Designing a minibinder against Siphonobacter cytochrome c

The target, cytochrome c from Siphonobacter: MNKTLLPLLGLVAALFVGTDASAQSKTDPPAEIKALLEKNICLTCHKVNERLVGPAYTDVAKKKYKPEQIVELIYKPKPSNWPGYPPMAPMTQVPKEDAMKIAKWIVSLNAPAKKK

The starting binder, 75 residues long: QYPPMDKQLFKDLKEAIKKMKKRVKTKKQRKSYKKLKKLFDKLEKVYKEKGEEELDKEEIQEFYDEHNKLLQLLQ

The predicted pose of the binder on its target:
């Protein structure tokens, strides 16, 4: 009488080691923020760490705006703040809640630098 | 007021237009995209052949107006 009823060893759980590449990531936005940036077409003109048509979000963070100021600039851009860039269009269709979440994330890019 | 359209700005705008193209879905958006691309290609051709100083300011304005229009349509 042969019983081969031990087919499934629990060793598979060790293969679920998620390599957290995020420890090696730069300042990639959190998934929720990335989705908001994509939903509102922000990434057609902006990058996080590098210029495109608009300034890098890290450069916006260096201006030390409050989140509310960034929200206002999303709706009422001031091109004179960025003389080396084309004027940003008013993004009047961005929901206020989305704009605030994006703005808070941008401000957080200039939080106390862990890089020292 | 617009910055000088140098080589870097044309490169940035081309990348942005390519990203916008991927989001074009509706007939209205496609019509706007085609107009934007035509304006861009004309400006880029003049820039490459004759340089920045030969770019027509009215055509630059029309390009940016259409760029902004397409952004609004894509929202």
């Amino acid at each position: 009488m042969n019983k081969t009823l031990l087919p499934l060893l629990g060793l598979v759980a060790a293969l679920f080691v998620g390599t957290d590449a995020s420890a090696q990531s730069k300042t990639d936005p959190p998934a929720e923020i990335k989705a908001l940036l994509e939903k509102n077409i922000c990434l057609t003109c902006h990058k996080v760490n590098e210029r495109l048509v608009g300034p890098a979000y890290t450069d916006v963070a260096k201006k030390k705006y409050k989140p509310e100021q960034i929200v206002e600039l999303i709706y009422k851009p001031k091109p004179s703040n960025w003389p080396g860039y084309p004027p940003m269009a008013p993004m009047t269709q961005v929901p206020k809640e989305d704009a605030m979440k994006i703005a808070k994330w941008i401000v957080s890019l200039n939080a106390p630098a862990k890089k020292k | 007021q617009y910055p000088p359209m140098d080589k870097q700005l044309f490169k940035d705008l081309k990348e942005a237009i390519k990203k916008m193209k991927k989001r074009v879905k509706t007939k209205k958006q496609r019509k706007s995209y085609k107009k934007l691309k035509k304006l861009f290609d004309k400006l880029e051709k003049v820039y490459k052949e004759k340089g920045e100083e030969e770019l027509d300011k009215e055509e630059i304005q029309e390009f940016y107006d259409e760029h902004n229009k397409l952004l609004q349509l894509l929202q």

The binder's first helix lies along the target's Glu38 to Val53 stretch. Its N-terminal loop and third helix meet a proline-rich target loop running from Pro83 to Gln93, with the third helix also reaching the target's Ile41 and Cys45. All structures here are computed, so every effect on binding is a prediction, not a measurement. Each mutant carries binder substitutions and is compared with the parent, the best design so far.

Would p.Asp12Ile/p.Gln72Ile strengthen the binder's grip? No, the predicted grip weakens. In the first helix, Asp12 forms a salt bridge with the target's Arg51, which isoleucine cannot do. The pose shifts: Ile12 lies against the target's Leu43 and Thr44, Ile72 meets its Ala89, and the binder's Tyr2 and Pro3 lose contacts. The missing charge pair may contribute, though neither substitution is tried alone.

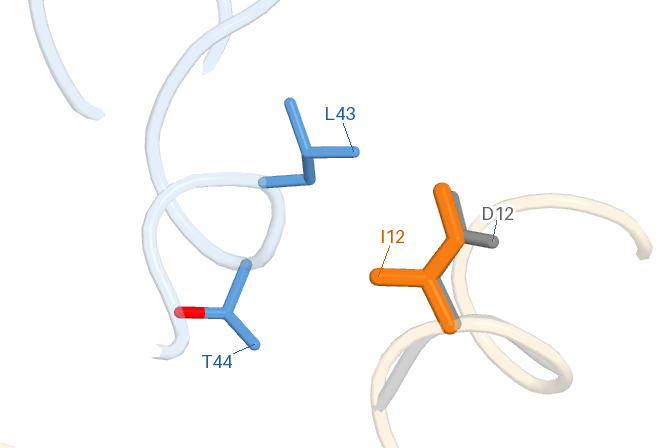
p.Asp12Ile near the target's Leu43 and Thr44, with the old binder laid onto the new pose (old side chain gray, new orange, target residues blue). Here and below, any dashes link polar atoms that lie close in one sampled model; the text counts only contacts that most of the models share.

Does p.Asn68His improve complementarity at the interface? Yes, predicted binding improves. From the third helix, both residues rest on the target's Ala89, but histidine adds a hydrogen bond to the backbone of its Pro87. The ring presumably places a donor where the shorter asparagine cannot. This mutant becomes the parent.

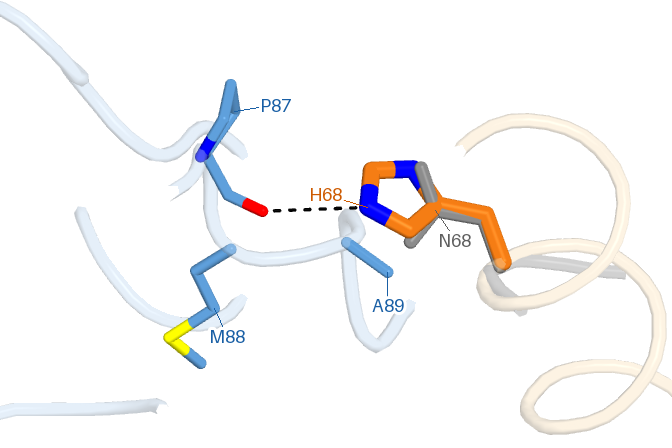
p.Asn68His with the target's Pro87, Met88 and Ala89.

Gain, loss or no change from p.His68Ile? A predicted loss. Isoleucine keeps the contact with the target's Ala89 but has no polar group to offer its Pro87 backbone. Of three residues seen here, the one making that hydrogen bond does best, suggesting that packing alone is not enough.

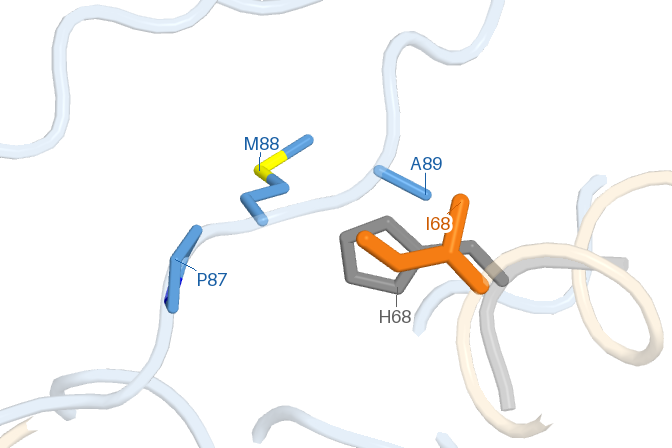
p.His68Ile with the target's Pro87, Met88 and Ala89.

Is complex formation favoured or disfavoured by p.Pro3Glu/p.Leu74Val? Strongly disfavoured, in the model. Pro3 nestles against the target's Gly84, Tyr85 and Pro86, whereas glutamate misses Pro86. Val74, like leucine, touches the target's Ile41, but the binder's Gln72 loses a backbone hydrogen bond to the target's Gln93. Trading a rigid ring for a flexible, charged side chain may loosen the N-terminal loop, although valine could share the blame.

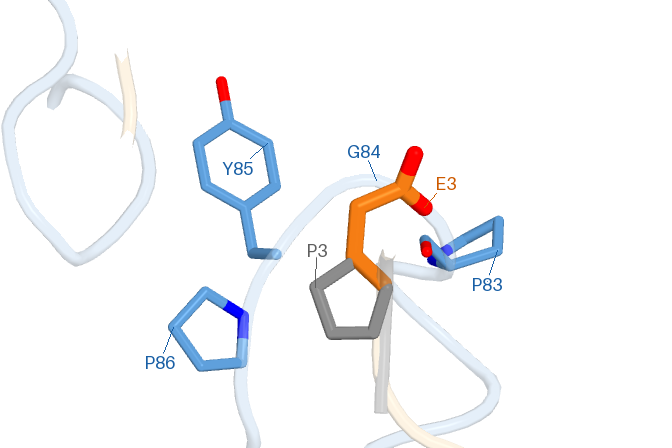
p.Pro3Glu with the target's Pro83 to Pro86.

Does binding survive p.Lys18Asp/p.His67Phe intact? Yes, and it is predicted to improve. In the third helix, His67 only grazes the target's Cys45 and Val53, while phenylalanine settles against Cys45, a plausible partner for a nonpolar ring. The binder's Ala16 also gains contact with the target's Thr44. Position 18 has no lasting contact either way, so Phe67 is the likelier cause, though it is not isolated. Both substitutions carry forward.

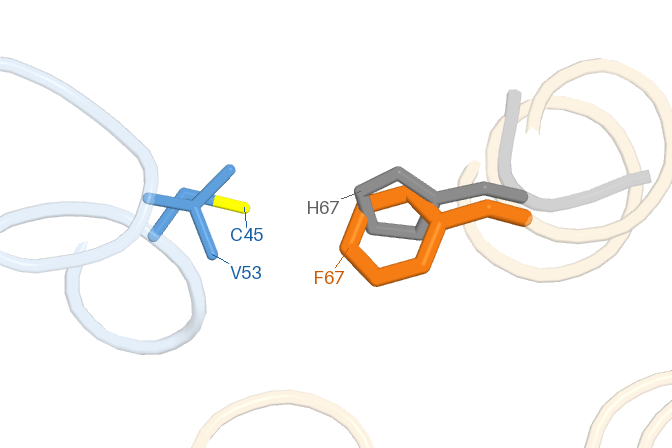
p.His67Phe with the target's Cys45 and Val53.

What happens when the binder carries p.Pro3Asp/p.Phe67Ile? Predicted binding deteriorates sharply. The parent uses Pro3 against the target's Gly84 to Pro86 and Phe67 against its Cys45. The mutant cannot be placed reliably, so its contacts are unknown and the cost cannot be divided between the two lost rings.

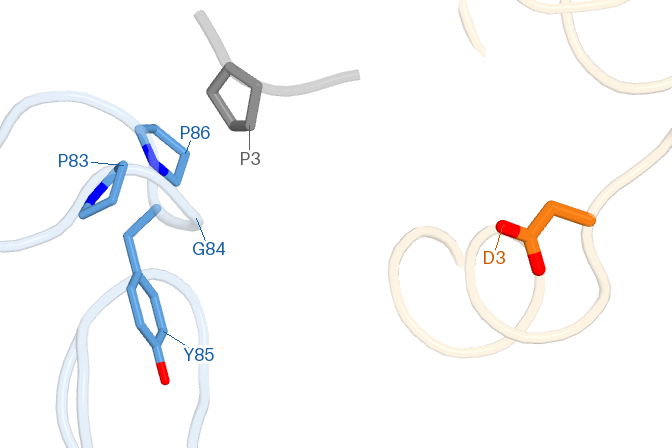
p.Pro3Asp near the target's Pro83 to Pro86, with the mutant laid onto the parent's pose.

Would p.Gln1Leu/p.Leu13Phe tighten the binder's hold? No, the modelled hold is much weaker. Residue 1 just brushes the target's Pro87 in either form. In the first helix, Leu13 touches the target's Val53, and phenylalanine reaches Pro86 as well, yet the binder's His68 loses its hydrogen bond. Perhaps the bulkier ring nudges the target's loop out of position.

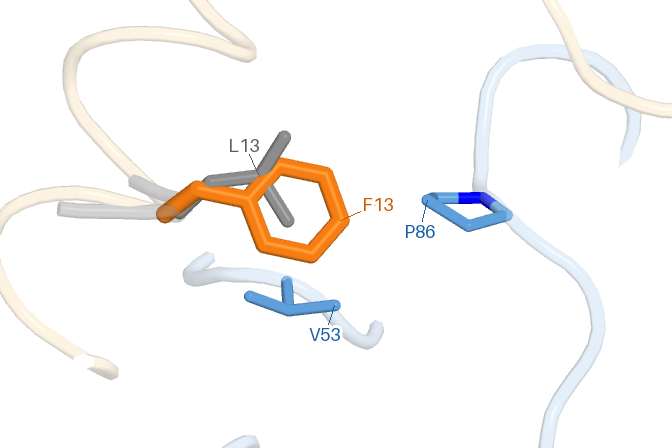
p.Leu13Phe with the target's Val53 and Pro86.

Does p.Tyr2Pro/p.Lys38Arg/p.Ile60Lys improve the fit? No, predicted binding worsens. Tyr2 lies on the target's Pro87, a common aromatic and proline pairing, and Pro2 gives that up. Binder positions 38 and 60 make no persistent target contact before or after. Losing tyrosine is the visible explanation, but a charge replacing Ile60 might also unsettle the binder's fold.

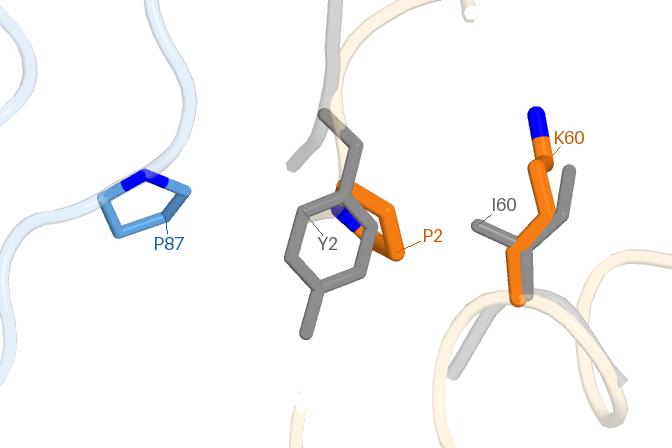
p.Tyr2Pro and p.Ile60Lys, with the target's Pro87.

Gain, loss or no change from p.Lys19Gln/p.Arg23His/p.Gln75Ile? A large predicted loss. From the first helix, Lys19 and Arg23 donate hydrogen bonds to the target backbone at Leu43 and Glu38, respectively. Their shorter replacements still touch the target's Thr44 and Ile41, but both bonds vanish. Ile75 keeps the same neighbours as glutamine. Long, positively charged donors therefore seem useful here, although the three effects cannot be separated.

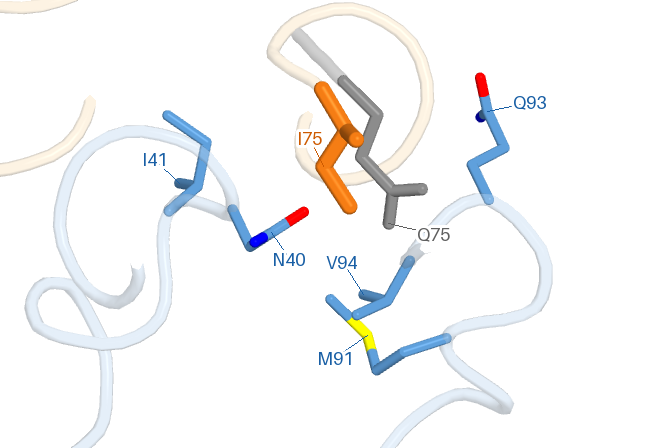
p.Gln75Ile with the target's Asn40, Ile41, Met91, Gln93 and Val94.

Is complex formation favoured or disfavoured by p.Glu54Lys/p.Lys69Tyr/p.Leu71Ile? Favoured, the model predicts. In the parent, Leu71 in the third helix only skims the target's Ile41, Thr44 and Cys45, whereas Ile71 sits against its Ile41 and Met91. The binder's His68 now also leans on the target's Pro87, and Gln75 hydrogen-bonds to the target's Gln93 backbone. Positions 54 and 69 make no stable contact, so isoleucine's branching may simply suit this nonpolar patch, though it is not tested alone. All three join the parent.

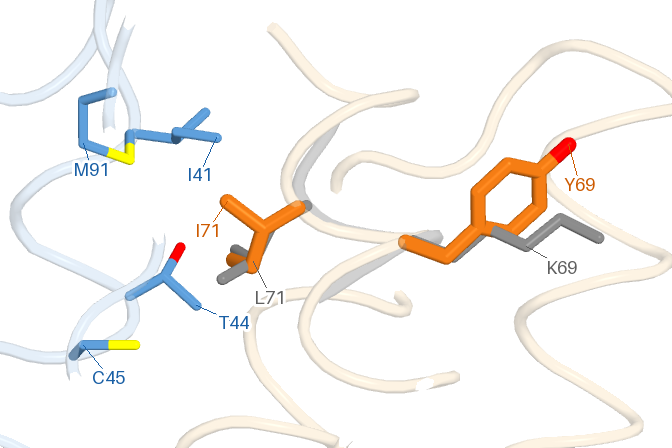
p.Leu71Ile and p.Lys69Tyr, with the target's Ile41, Thr44, Cys45 and Met91.

Does binding survive p.Leu9Gln intact? No, it is predicted to weaken. Leu9, early in the first helix, covers the target's Pro86, while glutamine makes only glancing contact with Gly84 and Pro86. A new contact between the binder's Gln8 and the target's Arg51 does not compensate. A polar amide is probably a poor partner for the nonpolar proline ring.

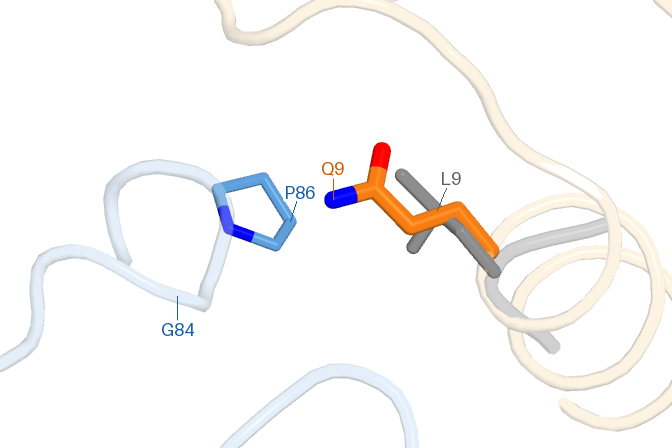
p.Leu9Gln with the target's Gly84 and Pro86.

What happens to binding with p.Phe67Tyr/p.Gln75Asn? It is expected to fall steeply. Tyr67, with its added hydroxyl, contacts the target's Val53 instead of Cys45. At the C-terminus, the shorter Asn75 still touches the target's Gln93 but loses the hydrogen bond, along with the target's Ile41 and Met91. The binder's Gln72 gains a bond to the target's Pro90 backbone, evidently too little to offset these chemically modest changes.

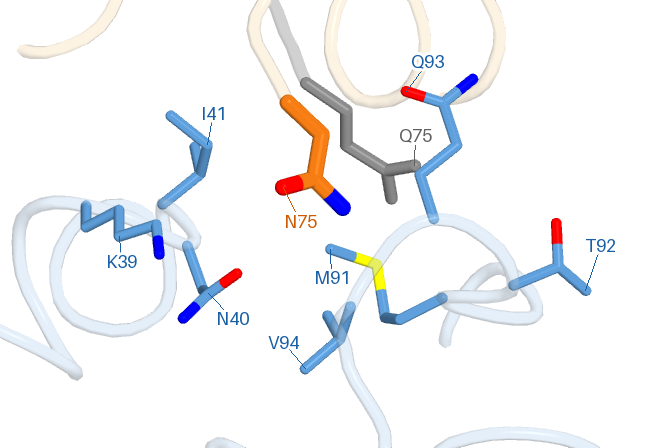
p.Gln75Asn with target residues including Ile41, Met91 and Gln93.

Would p.Glu15Gln/p.Met20Arg strengthen the grip? No, the predicted grip is far weaker. In the first helix, Glu15 pairs with the target's Lys47 and Met20 rests on its Thr44. The mutant neutralizes the first and puts a charge on the second. Either could be costly, but no trustworthy pose emerges to tell them apart.

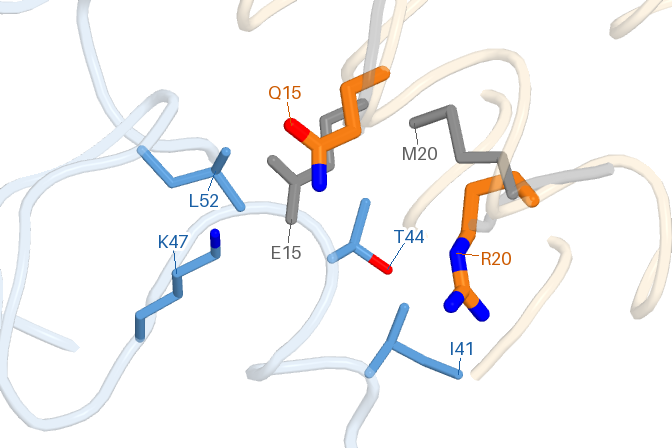
p.Glu15Gln and p.Met20Arg, with the target's Ile41, Thr44, Lys47 and Leu52.

Does p.Leu9Met/p.Phe67Met make the surfaces more complementary? No, computed binding worsens. Met9 preserves leucine's contact with the target's Pro86, but Met67 leaves its Cys45 and scarcely reaches its Val53. The binder's Ile71 picks up the target's Ala89 without rescuing the result. The contacts point to position 67, where a flexible chain may be a poor substitute for a flat ring.

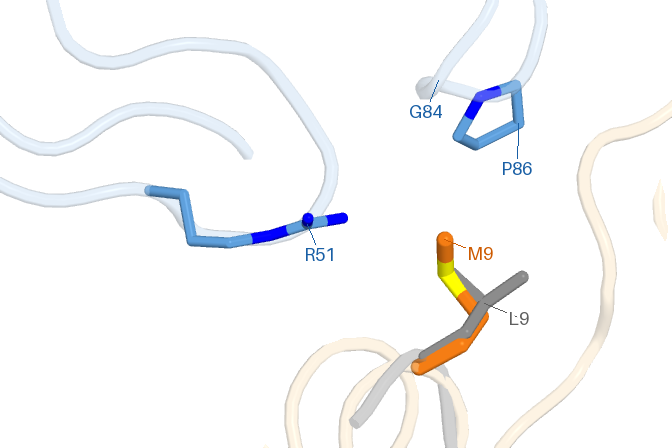
p.Leu9Met with the target's Arg51, Gly84 and Pro86.

Gain, loss or no change from p.Pro3Ile/p.Ala16Gln/p.Arg23Gln? A heavy loss, by prediction. The substitutions replace the proline lying on the target's Gly84 to Pro86, enlarge the alanine facing its Thr44, and shorten the donor to its Glu38 backbone. The model finds no dependable pose, so crowding at position 16 is just one possible cause.

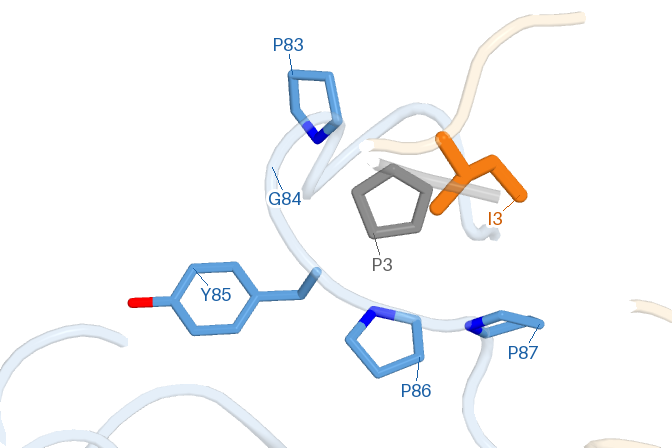
p.Pro3Ile with the target's Pro83 to Pro87.

Is complex formation favoured or disfavoured by p.Leu9Ala/p.Glu15Ala/p.Arg23Ala? Heavily disfavoured, in the prediction. Ala9 loses the target's Pro86, Ala15 loses the salt bridge to its Lys47, and Ala23 loses its Glu38 and Ile41. The binder's Gln75 also slips off that Ile41, although Gln72 gains a bond to the target's Pro90 backbone. These long side chains appear to matter collectively, with their individual shares unresolved.

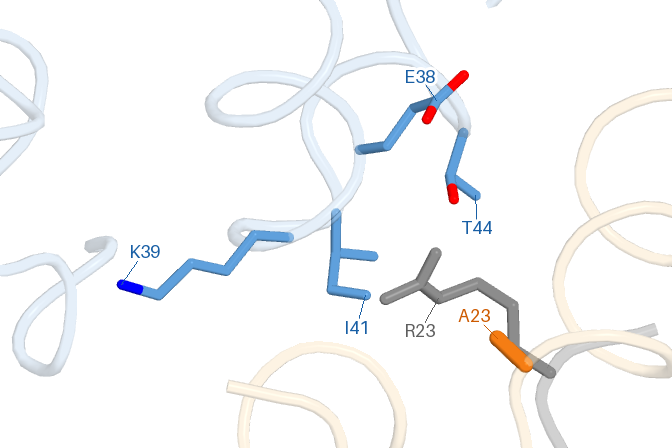
p.Arg23Ala with the target's Glu38, Lys39, Ile41 and Thr44.

The best design carries p.Lys18Asp/p.Glu54Lys/p.His67Phe/p.Asn68His/p.Lys69Tyr/p.Leu71Ile. It is predicted to bind far better than the starting binder, with a confidently modelled interface.

Its sequence: QYPPMDKQLFKDLKEAIDKMKKRVKTKKQRKSYKKLKKLFDKLEKVYKEKGEEKLDKEEIQEFYDEFHYLIQLLQ

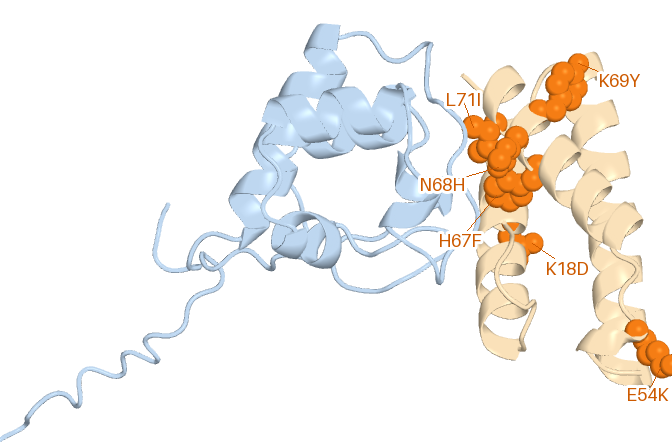
The final complex, with the target pale blue, the binder pale orange and side chains that differ from the start as orange spheres.

What does this target want from a binder? Along its proline-rich loop, the predictions favour rings and nonpolar side chains, here the binder's Tyr2, Pro3, Leu9 and Tyr64, plus His68 as a donor to the target's Pro87 backbone. On the third helix, they favour Phe67 against the target's Cys45 and Ile71 against its Ile41 and Met91, followed by a Gln75 long enough to touch both while bonding to the target's Gln93 backbone.

On the first helix, they favour acidic Asp12 and Glu15 opposite the target's Arg51 and Lys47, the long donors Lys19 and Arg23 for its exposed backbone, and uncharged Ala16 and Met20 against its Thr44. They argue against a polar residue at binder position 9, a purely nonpolar one at 68, extra bulk at 13 or 16, and replacing Pro3, Arg23 or Phe67. The evidence is cleanest for positions 9 and 68, since the rest comes from substitutions made in combination.